The target is glutathione peroxidase from Betaproteobacteria, possibly a single domain of it.

Target sequence: MTDAIARPELPDHLSIDPSSKFFVAAVFEHDIGIRFNGKDRNDVEEYSVSEGWVKVPAGKTLDRKGRPLLIKLKGTVEAYYR

Starting antibody Fv, with each chain numbered sequentially: VH: QVQLVQSGAEVKKPGASVKVSCKAFGYNFTKHFLHWVRQAPGQGLEWVGWINPESGNTNYAQKFQGRVTMTRDTSISTAYMELSRLRSDDTAVYYCARQQNFPGRLTIWGQGTMVTVSS VL: DIQMTQSPSSVSASVGDRVTIACRASESISFRLNWYQQRPGKAPQLLIYAAKYLRSGVPSRFSGSGSGTDFTLTINSLQPEDFATYYCQQYFRYSVTFGGGTKLEIK

Predicted starting complex, target first:
Amino acid sequence: MTDAIARPELPDHLSIDPSSKFFVAAVFEHDIGIRFNGKDRNDVEEYSVSEGWVKVPAGKTLDRKGRPLLIKLKGTVEAYYR
Amino acid sequence: QVQLVQSGAEVKKPGASVKVSCKAFGYNFTKHFLHWVRQAPGQGLEWVGWINPESGNTNYAQKFQGRVTMTRDTSISTAYMELSRLRSDDTAVYYCARQQNFPGRLTIWGQGTMVTVSS
Amino acid sequence: DIQMTQSPSSVSASVGDRVTIACRASESISFRLNWYQQRPGKAPQLLIYAAKYLRSGVPSRFSGSGSGTDFTLTINSLQPEDFATYYCQQYFRYSVTFGGGTKLEIK
């Protein structure tokens, strides 16, 4: 069965990290777009529409525990189904 | 139906270049990164790089830096991968694959293009 | 570059068996691991994303586990259509690395 007609409402705050309280598995089965300052991005790992930010990898930078460093970019965020 | 259709098989001599095409159907071509992945006969998958079709920005695996060029023509929803200075160990099937949503998920794959490099 | 090491390189098993495939990253990738199935002569297909989440349409006999550097794909009650090669794949810092693959042969 497809779930195209039962698409969940896109949350204001979404993370791809399964350990995050903002992880919503059901939305990831759909074709979602993330627009930041009017341009689509394909590198977003977390967003908040109301707070106006996205988190993306900071290139090769790691935190002190060797994990990828995410940087927060402030701006206009839109999340939508394609 | 979302689909990626690639150009046909190529036979090349060492030192030549090859350009493989990947035409997208059934979705907005500029909204998804497109990746190129190759597979030599009997071997595993090897990532070549990605292109952002909207901007034309690319990121290549270090192994291919300087020999690969990824481009696209948004008017015909087609991506290209050109590999120059071919060697016999470039013989492989070359796949294009569409990234879905967030990073790393390659959910739609082309049928593959066999490139054979032989003397 | 992050190296992905898969083991075993091949395994022979019977229909109904439980098969486990391991994947190790050279540094922590947290949850950023996907599993692909490639049947002979076909393009790879995504099975599992974010280490443990099944793509829609993937049978529940497939499961993924792990975090950090050590990851596992398990197939419970192996079926004839599961004859394929399986690849782990990381996405970290804008680049992609695949494991070397595990060829599953059905007796």
């Amino acid at each position: 069965m497809t779930d195209a007609i039962a698409r969940p409402e896109l949350p204001d705050h979404l993370s791809i990290d399964p350990s995050s309280k903002f992880f919503v598995a059901a939305v990831f089965e759909h074709d979602i777009g993330i627009r930041f300052n009017g341009k689509d991005r394909n590198d977003v790992e977390e967003y908040s529409v109301s707070e106006g930010w996205v988190k993306v990898p900071a290139g090769k930078t790691l935190d002190r525990k060797g994990r990828p460093l995410l940087i927060k970019l402030k701006g206009t965020v839109e999340a939508y189904y394609r | 139906q979302v689909q990626l259709v690639q150009s046909g098989a190529e036979v090349k001599k060492p030192g030549a270049s090859v350009k493989v095409s990947c035409k997208a159907f059934g979705y907005n071509f500029t909204k998804h990164f497109l990746h190129w992945v190759r597979q030599a006969p009997g071997q595993g998958l090897e990532w070549v790089g990605w292109i952002n079709p909207e901007s034309g920005n690319t990121n290549y695996a270090q192994k291919f830096q300087g020999r690969v060029t990824m481009t696209r023509d948004t008017s015909i929803s087609t991506a290209y991968m050109e590999l120059s200075r071919l060697r016999s160990d470039d013989t492989a099937v070359y796949y294009c694959a569409r990234q879905q949503n967030f990073p790393g998920r390659l959910t739609i794959w082309g049928q593959g293009t066999m490139v054979t490099v032989s003397s | 570059d992050i190296q992905m090491t898969q083991s075993p390189s091949s395994v022979s098993a019977s229909v109904g068996d439980r098969v486990t495939i391991a994947c190790r990253a050279s540094e922590s990738i947290s949850f950023r691991l996907n599993w692909y199935q490639q049947r002979p002569g076909k393009a790879p297909q995504l099975l599992i994303y974010a280490a443990k989440y099944l793509r829609s349409g993937v049978p529940s006999r497939f499961s993924g586990s792990g975090s950090g550097t050590d990851f596992t794909l398990t197939i419970n009650s192996l079926q004839p259509e599961d004859f394929a090669t399986y690849y782990c794949q990381q996405y970290f810092r804008y680049s992609v690395t695949f494991g070397g693959g595990t060829k599953l042969e059905i007796k």

All structures and effects on binding described here are computed by a model rather than measured.

## Variant 1: three polar contacts

The first variant combines heavy K31Q, heavy N101M and light R32V. Heavy K31 forms a salt bridge with target D40, heavy N101 hydrogen-bonds to the backbone of target H30 and I32, and light R32 pairs with target E45. The variant is predicted to bind more weakly than the starting design. In a shifted pose, heavy Q31 hydrogen-bonds to target D40, Y80 and R82, but heavy M101 merely rests against target I32 and light V32 has no steady partner. Replacing polar groups with nonpolar ones plausibly costs more than the glutamine recovers.

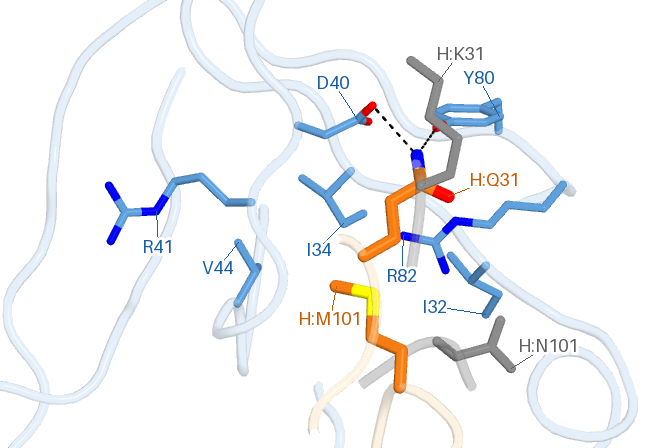
Heavy K31Q and N101M near target I32, D40 and R82, with old side chains in gray, new ones in orange and target residues in blue. Here and below, any dashes link polar atoms that lie close in one sampled model; some don't hold up in repeat predictions, and the text doesn't count them.

## Variant 2: position 32 of both chains

Heavy H32I replaces a histidine that hydrogen-bonds to target D31 and R82, while light R32K changes the partner of target E45. The pair is computed to be unfavorable. The lysine preserves the salt bridge, whereas the isoleucine only grazes target D31 and N42, making the loss of the histidine's polar contacts the likelier cause.

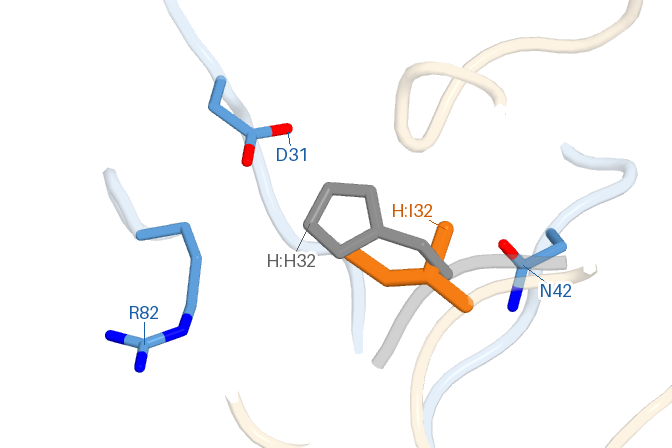
Heavy H32I beside target D31, N42 and R82.

## Variant 3: two lysines

Light R32K, again opposite target E45, is now paired with heavy P103K, which replaces a proline lying against target D43. By the model, this variant is far less likely to bind. No reliable pose emerges, so contacts cannot explain the result. Since light R32K allowed a pose in variant 2, suspicion falls on heavy P103K, which may disturb the shape of CDR-H3.

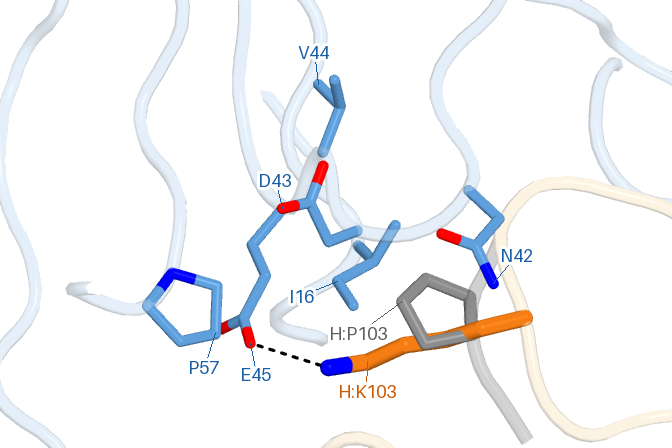
Heavy P103K with target I16, D43, E45 and P57.

## Variant 4: smaller light-chain residues

Light Y53N removes a ring that touches target P18, F23 and A25. Light R93A shortens an arginine that lies along target G59 and K60 and hydrogen-bonds to the latter's backbone. Together the edits are predicted to be beneficial, and both enter the running best. Light N53 retains contact with target F23, and light A93 with target K60. These reduced contacts do not explain the gain, although removing a positive charge beside that lysine may help.

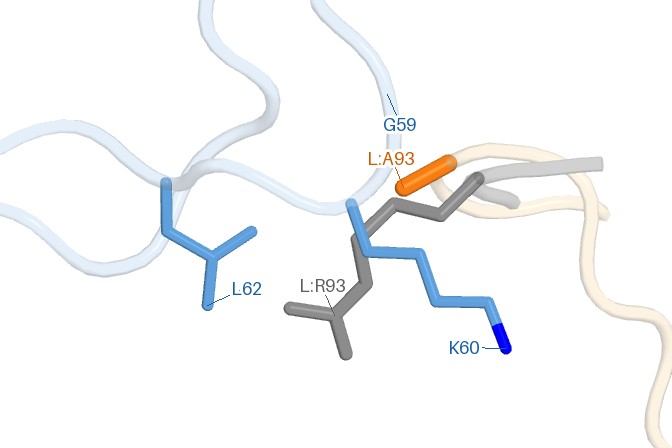
Light R93A next to target G59, K60 and L62.

## Variant 5: light positions 56 and 94

Light S56M alters a contact with target E29. Light Y94P replaces a tyrosine that touches target D43, P57 and G59 and hydrogen-bonds to the first two. The combination is predicted to destabilize the complex greatly. Light M56 keeps the backbone hydrogen bond to target E29 and reaches target I5, but light P94 has no lasting contact. Proline is the more probable culprit, since it both removes the ring and constrains the CDR-L3 backbone.

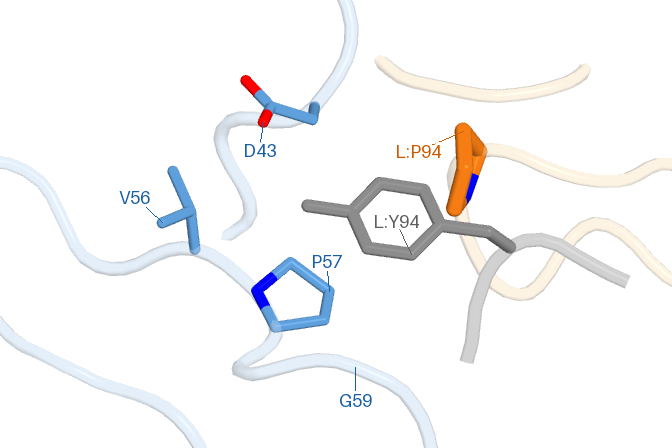
Light Y94P with target D43, P57 and G59.

## Variant 6: glutamate and asparagine

Heavy K31E reverses a charge that pairs with target D40 and sits near target R35, while light Y94N replaces the tyrosine against target D43, P57 and G59. Binding is predicted to be weaker than for the running best. Heavy E31 gains a salt bridge to target R82 but lies near the like charge of target D40, and light N94 scarcely reaches target D43. With one ion pair traded for another, lost nonpolar contact at light 94 may account for the decline.

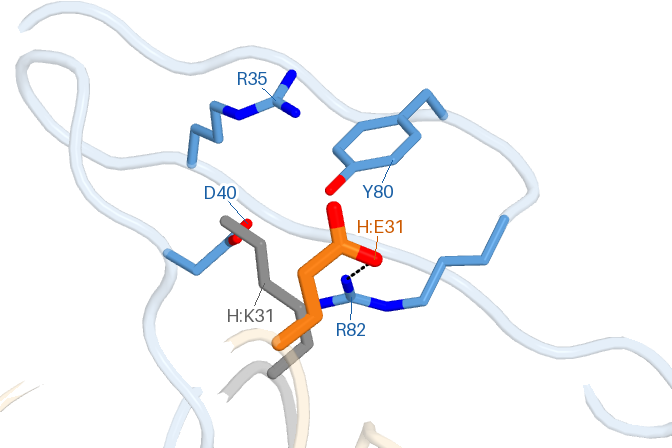
Heavy K31E among target R35, D40, Y80 and R82.

## Variant 7: position 31 of both chains

Heavy K31D puts a shorter acid in place of the lysine paired with target D40, and light F31L replaces a ring lying across target I16, D17 and P18. This variant is predicted to bind much more tightly, and both edits are carried forward. Heavy D31 forms a salt bridge with target R82, while light L31 meets target P18 and S19. The pose shifts, bringing hydrogen bonds from heavy T30 and N52 to target N42 and from heavy T58 to target K60. The benefit may lie in this reseating, which cannot be assigned to either edit alone.

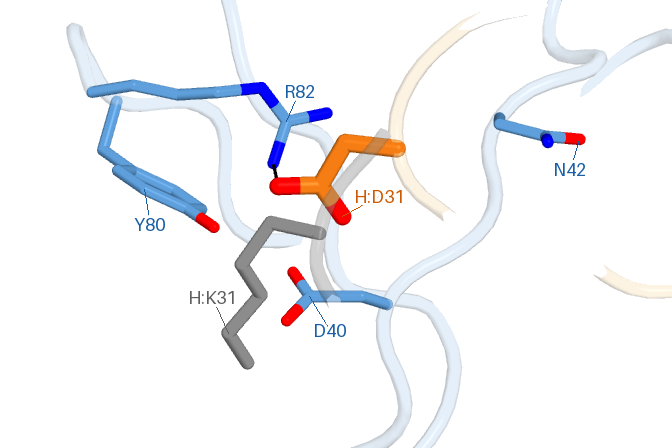
Heavy K31D with target D40, N42 and R82.

## Variant 8: the middle of CDR-H3

Heavy N101V replaces an asparagine that now hydrogen-bonds to the backbone of target F28, H30 and I32, and heavy P103H replaces a proline now touching target I16. The model finds the pair strongly unfavorable. Heavy V101 still touches target F28 and heavy H103 target I16, but a valine side chain cannot hydrogen-bond. Unsatisfied target backbone, perhaps with a more flexible loop, is a reasonable explanation.

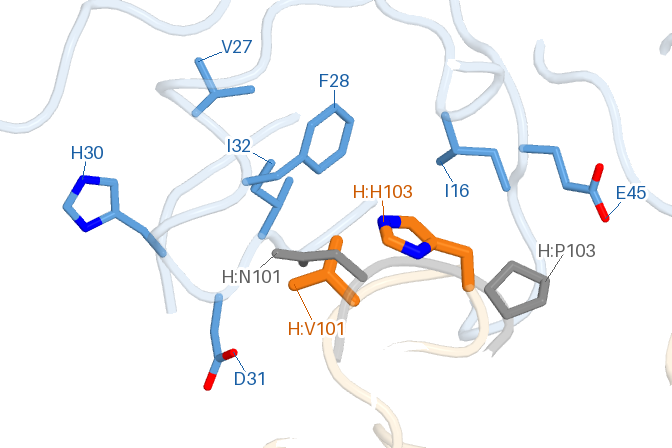
Heavy N101V and P103H with target I16, F28, H30 and I32.

## Variant 9: light positions 31 and 55

Light L31F restores phenylalanine where leucine touches target P18 and S19, and light R55L replaces an arginine in marginal contact with target E29. The edits are predicted to be highly deleterious. Light L55 remains peripheral, while light F31 regains target I16 and D17. The pose moves, and the hydrogen bonds acquired by heavy T30, N52 and T58 disappear. This suggests that light 31 influences how the whole Fv sits, though light R55L may also contribute.

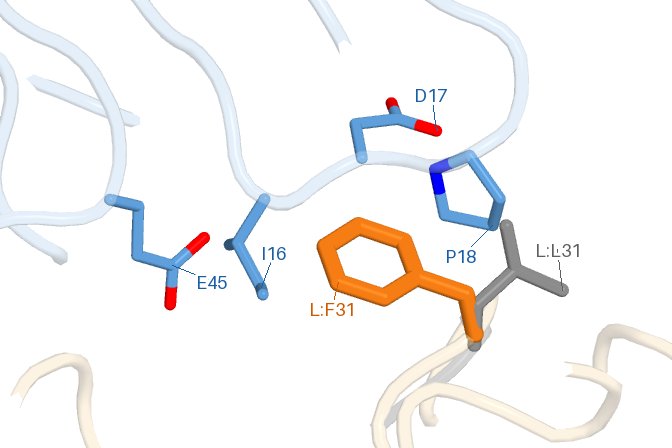
Light L31F near target I16, D17 and P18, with the old binder laid onto the new pose.

## Variant 10: histidine and tyrosine

Heavy Q100H changes a glutamine that skims target residues F28 to D31. Light R32Y replaces an arginine that now pairs with target D17 and touches target P18. The predicted effect is neutral, and neither edit is kept. Heavy H100 hydrogen-bonds to the backbone of target F28 and H30, and light Y32 bonds to target D17 while lying against target P18 and R67. These gains may be offset by the lost salt bridge and by heavy N101 losing its hold on target F28.

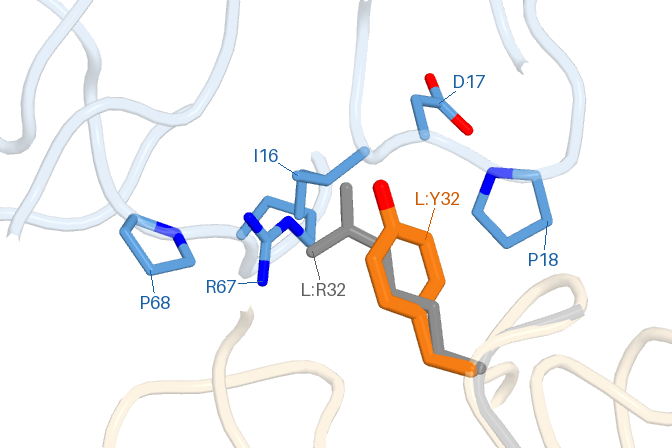
Light R32Y beside target D17, P18 and R67.

## Variant 11: adjacent tyrosines in CDR-L1

Heavy Q100H and light R32Y, near target H30 and D17 respectively, are joined by light L31Y, which replaces the leucine against target P18 and S19. The model rates this variant far less likely to bind than the running best, and cannot place it with confidence. Because only light L31Y distinguishes it from variant 10, that edit accounts for the decline in this background. Together with variant 9, this suggests that an aromatic ring at light 31 is too bulky for the shifted pose.

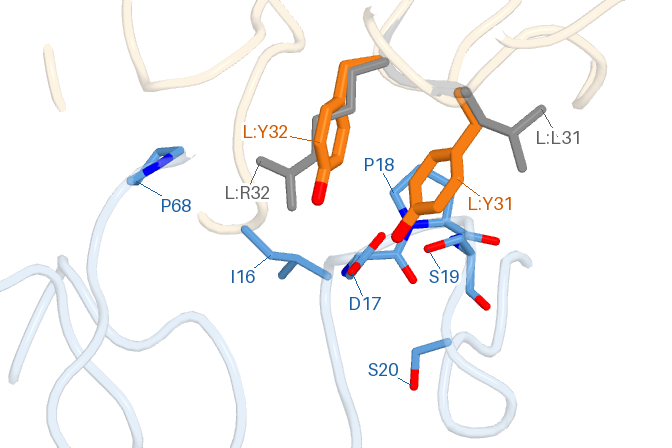
Light R32Y and L31Y near target D17, P18 and S19, with the variant laid onto the earlier design's pose.

## Variant 12: leucine, tyrosine and glycine

Heavy F102L changes a residue resting on target I16 and F28, light R32Y again replaces the partner of target D17, and light A93G removes a methyl group loosely adjoining target L62, G66 and P68. The set is predicted to stabilize the complex, and all three edits join the running best. Heavy L102 reaches target F23 as well as I16 and F28, light Y32 hydrogen-bonds to target D17 and R67, and light G93 stays marginal. Heavy R98 and Q100 also gain polar contacts with target D31. A closer hydrophobic fit and the tyrosine's bridging may both contribute, but neither is isolated.

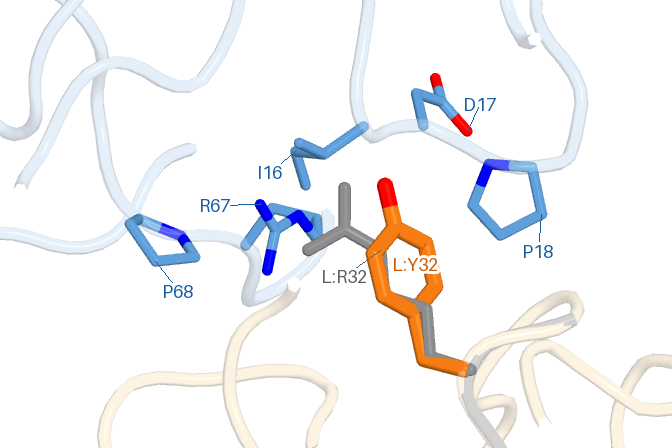
Light R32Y with target D17, P18, R67 and P68.

## Variant 13: CDR-H1 and CDR-L2

Heavy D31Q neutralizes the partner of target R82, light A50M enlarges a residue against target P18 and F23, and light L54K alters one that just brushes target E29. Weaker binding is predicted. Heavy Q31 hydrogen-bonds to target D40 and R82 in place of the salt bridge, and the light residues keep their neighbors, but heavy L102 loses target F23. Crowding by the methionine is one possible cause, which cannot be separated from the changes in charge.

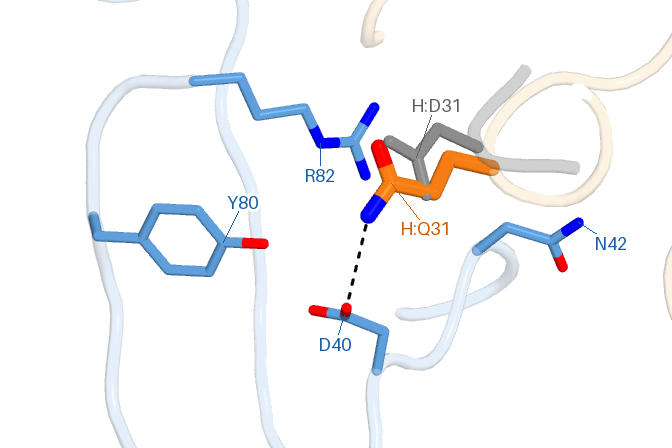
Heavy D31Q near target D40, Y80 and R82.

## Variant 14: an arginine and two tyrosines

Heavy R98K changes the partner of target D31. Light Y32E replaces the ring bonded to target D17 and R67, and light Y49H replaces a framework tyrosine bonded to target E29 and the backbone of target A25. The result is computed to be unfavorable. Heavy K98 keeps its salt bridge, and light E32 pairs with target R67 but approaches the negative target D17, while light H49 makes only glancing contact. Repulsion and the loss of the tyrosines' hydrogen bonds are the likely costs.

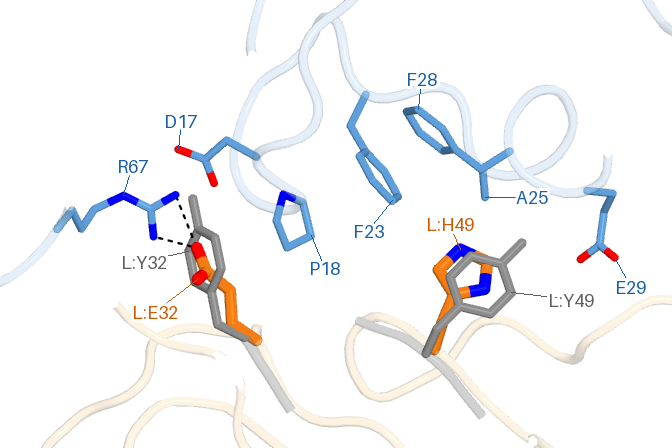
Light Y32E and Y49H with target D17, A25, E29 and R67.

## Variant 15: beta-branched side chains

Heavy D31T removes the acid paired with target R82. Light Y94V replaces a tyrosine that now spans target P57, K60, T61, L62 and P68 and hydrogen-bonds to that loop's backbone. Predicted binding is essentially unchanged, and the running best stands. Heavy T31 still touches target R82, and light V94 touches target K60 and P68. Neither the salt bridge nor the tyrosine seems indispensable here, perhaps because threonine relieves repulsion from target D40 and valine retains enough nonpolar contact.

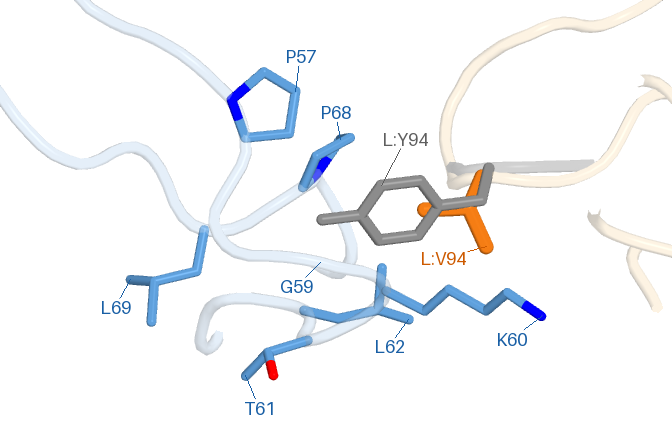
Light Y94V against target P57, K60, L62 and P68.

## Variant 16: longer side chains in CDR-L2

Light N53M changes a contact with target A25, and light S56R replaces a serine whose backbone hydrogen-bonds to target E29. By the model, the variant is about as likely to bind as the running best, and it is not retained. Both new residues reproduce the old contacts, and the arginine forms no salt bridge. A bond made through the backbone would plausibly be indifferent to the side chain.

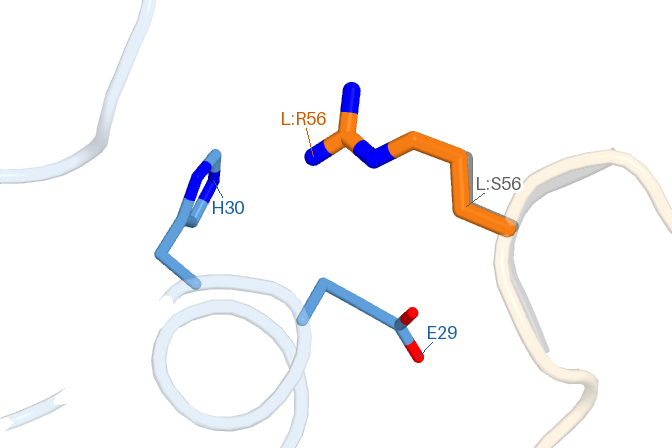
Light S56R beside target E29 and H30.

## Variant 17: the third loop of both chains

Heavy Q100Y replaces a glutamine bonded to target D31, heavy P103F the proline on target I16, and light Y94M the tyrosine along the target loop from P57 to P68. The combination is predicted to be deleterious. Heavy Y100 contacts target H30 and D31, but heavy F103 finds no stable partner, and light M94 retains only target K60 and P68. Valine made those same contacts in the neutral variant 15, so the CDR-H3 edits, particularly the loss of proline, are the stronger suspects.

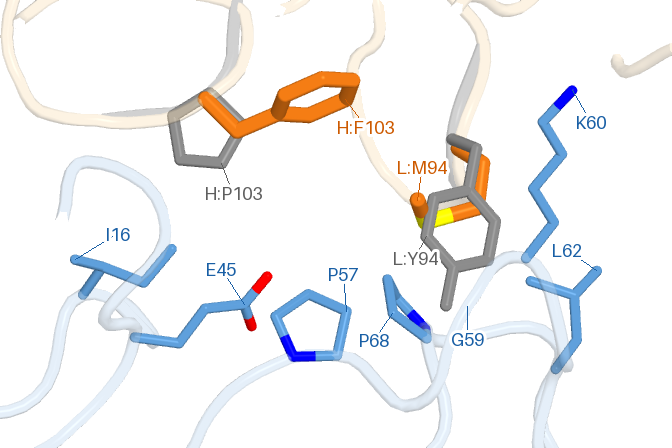
Light Y94M and heavy P103F with target I16, P57, K60 and P68.

## What the predictions favor

The best design overall is variant 12, which is predicted to bind much more tightly than the start, with a confidently modelled interface. It carries heavy K31D and F102L together with light F31L, R32Y, Y53N and R93G.

Final sequence: VH: QVQLVQSGAEVKKPGASVKVSCKAFGYNFTDHFLHWVRQAPGQGLEWVGWINPESGNTNYAQKFQGRVTMTRDTSISTAYMELSRLRSDDTAVYYCARQQNLPGRLTIWGQGTMVTVSS VL: DIQMTQSPSSVSASVGDRVTIACRASESISLYLNWYQQRPGKAPQLLIYAAKNLRSGVPSRFSGSGSGTDFTLTINSLQPEDFATYYCQQYFGYSVTFGGGTKLEIK

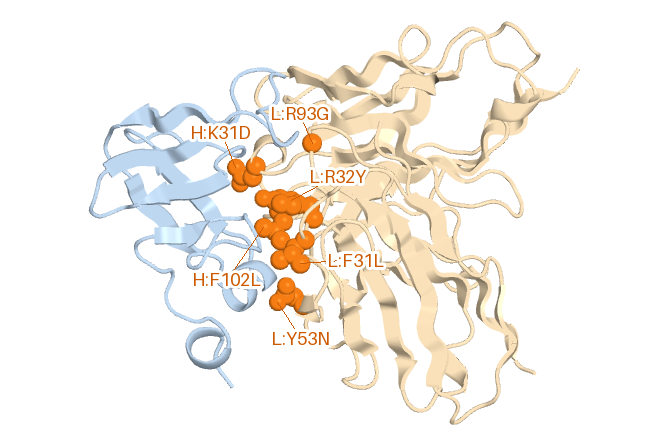
The final complex, with the target in pale blue, the binder in pale orange and side chains that differ from the start as orange spheres.

The predictions favor a CDR-H3 that combines backbone recognition with hydrophobic contact: asparagine at heavy 101 for the backbone of target F28, H30 and I32, leucine at heavy 102 for target I16, F23 and F28, and proline at heavy 103. Every variant replacing that asparagine or proline fares worse, although each carries other edits too. Heavy H32, R98 and Q100 surround target D31 with polar side chains.

Around target P18, the model prefers leucine at light 31, tyrosine at light 32 to engage the oppositely charged target D17 and R67, and possibly a small residue at light 50. Light Y49 supplies hydrogen bonds to target A25 and E29. There is more latitude elsewhere: aspartate or threonine at heavy 31 beside target R82, tyrosine or valine at light 94, and longer side chains at light 53 and 56.

The clearest thing to avoid is an aromatic ring at light 31. With less certainty, the predictions also disfavor nonpolar replacements at heavy 32 and 101, an acid at light 32 and proline at light 94.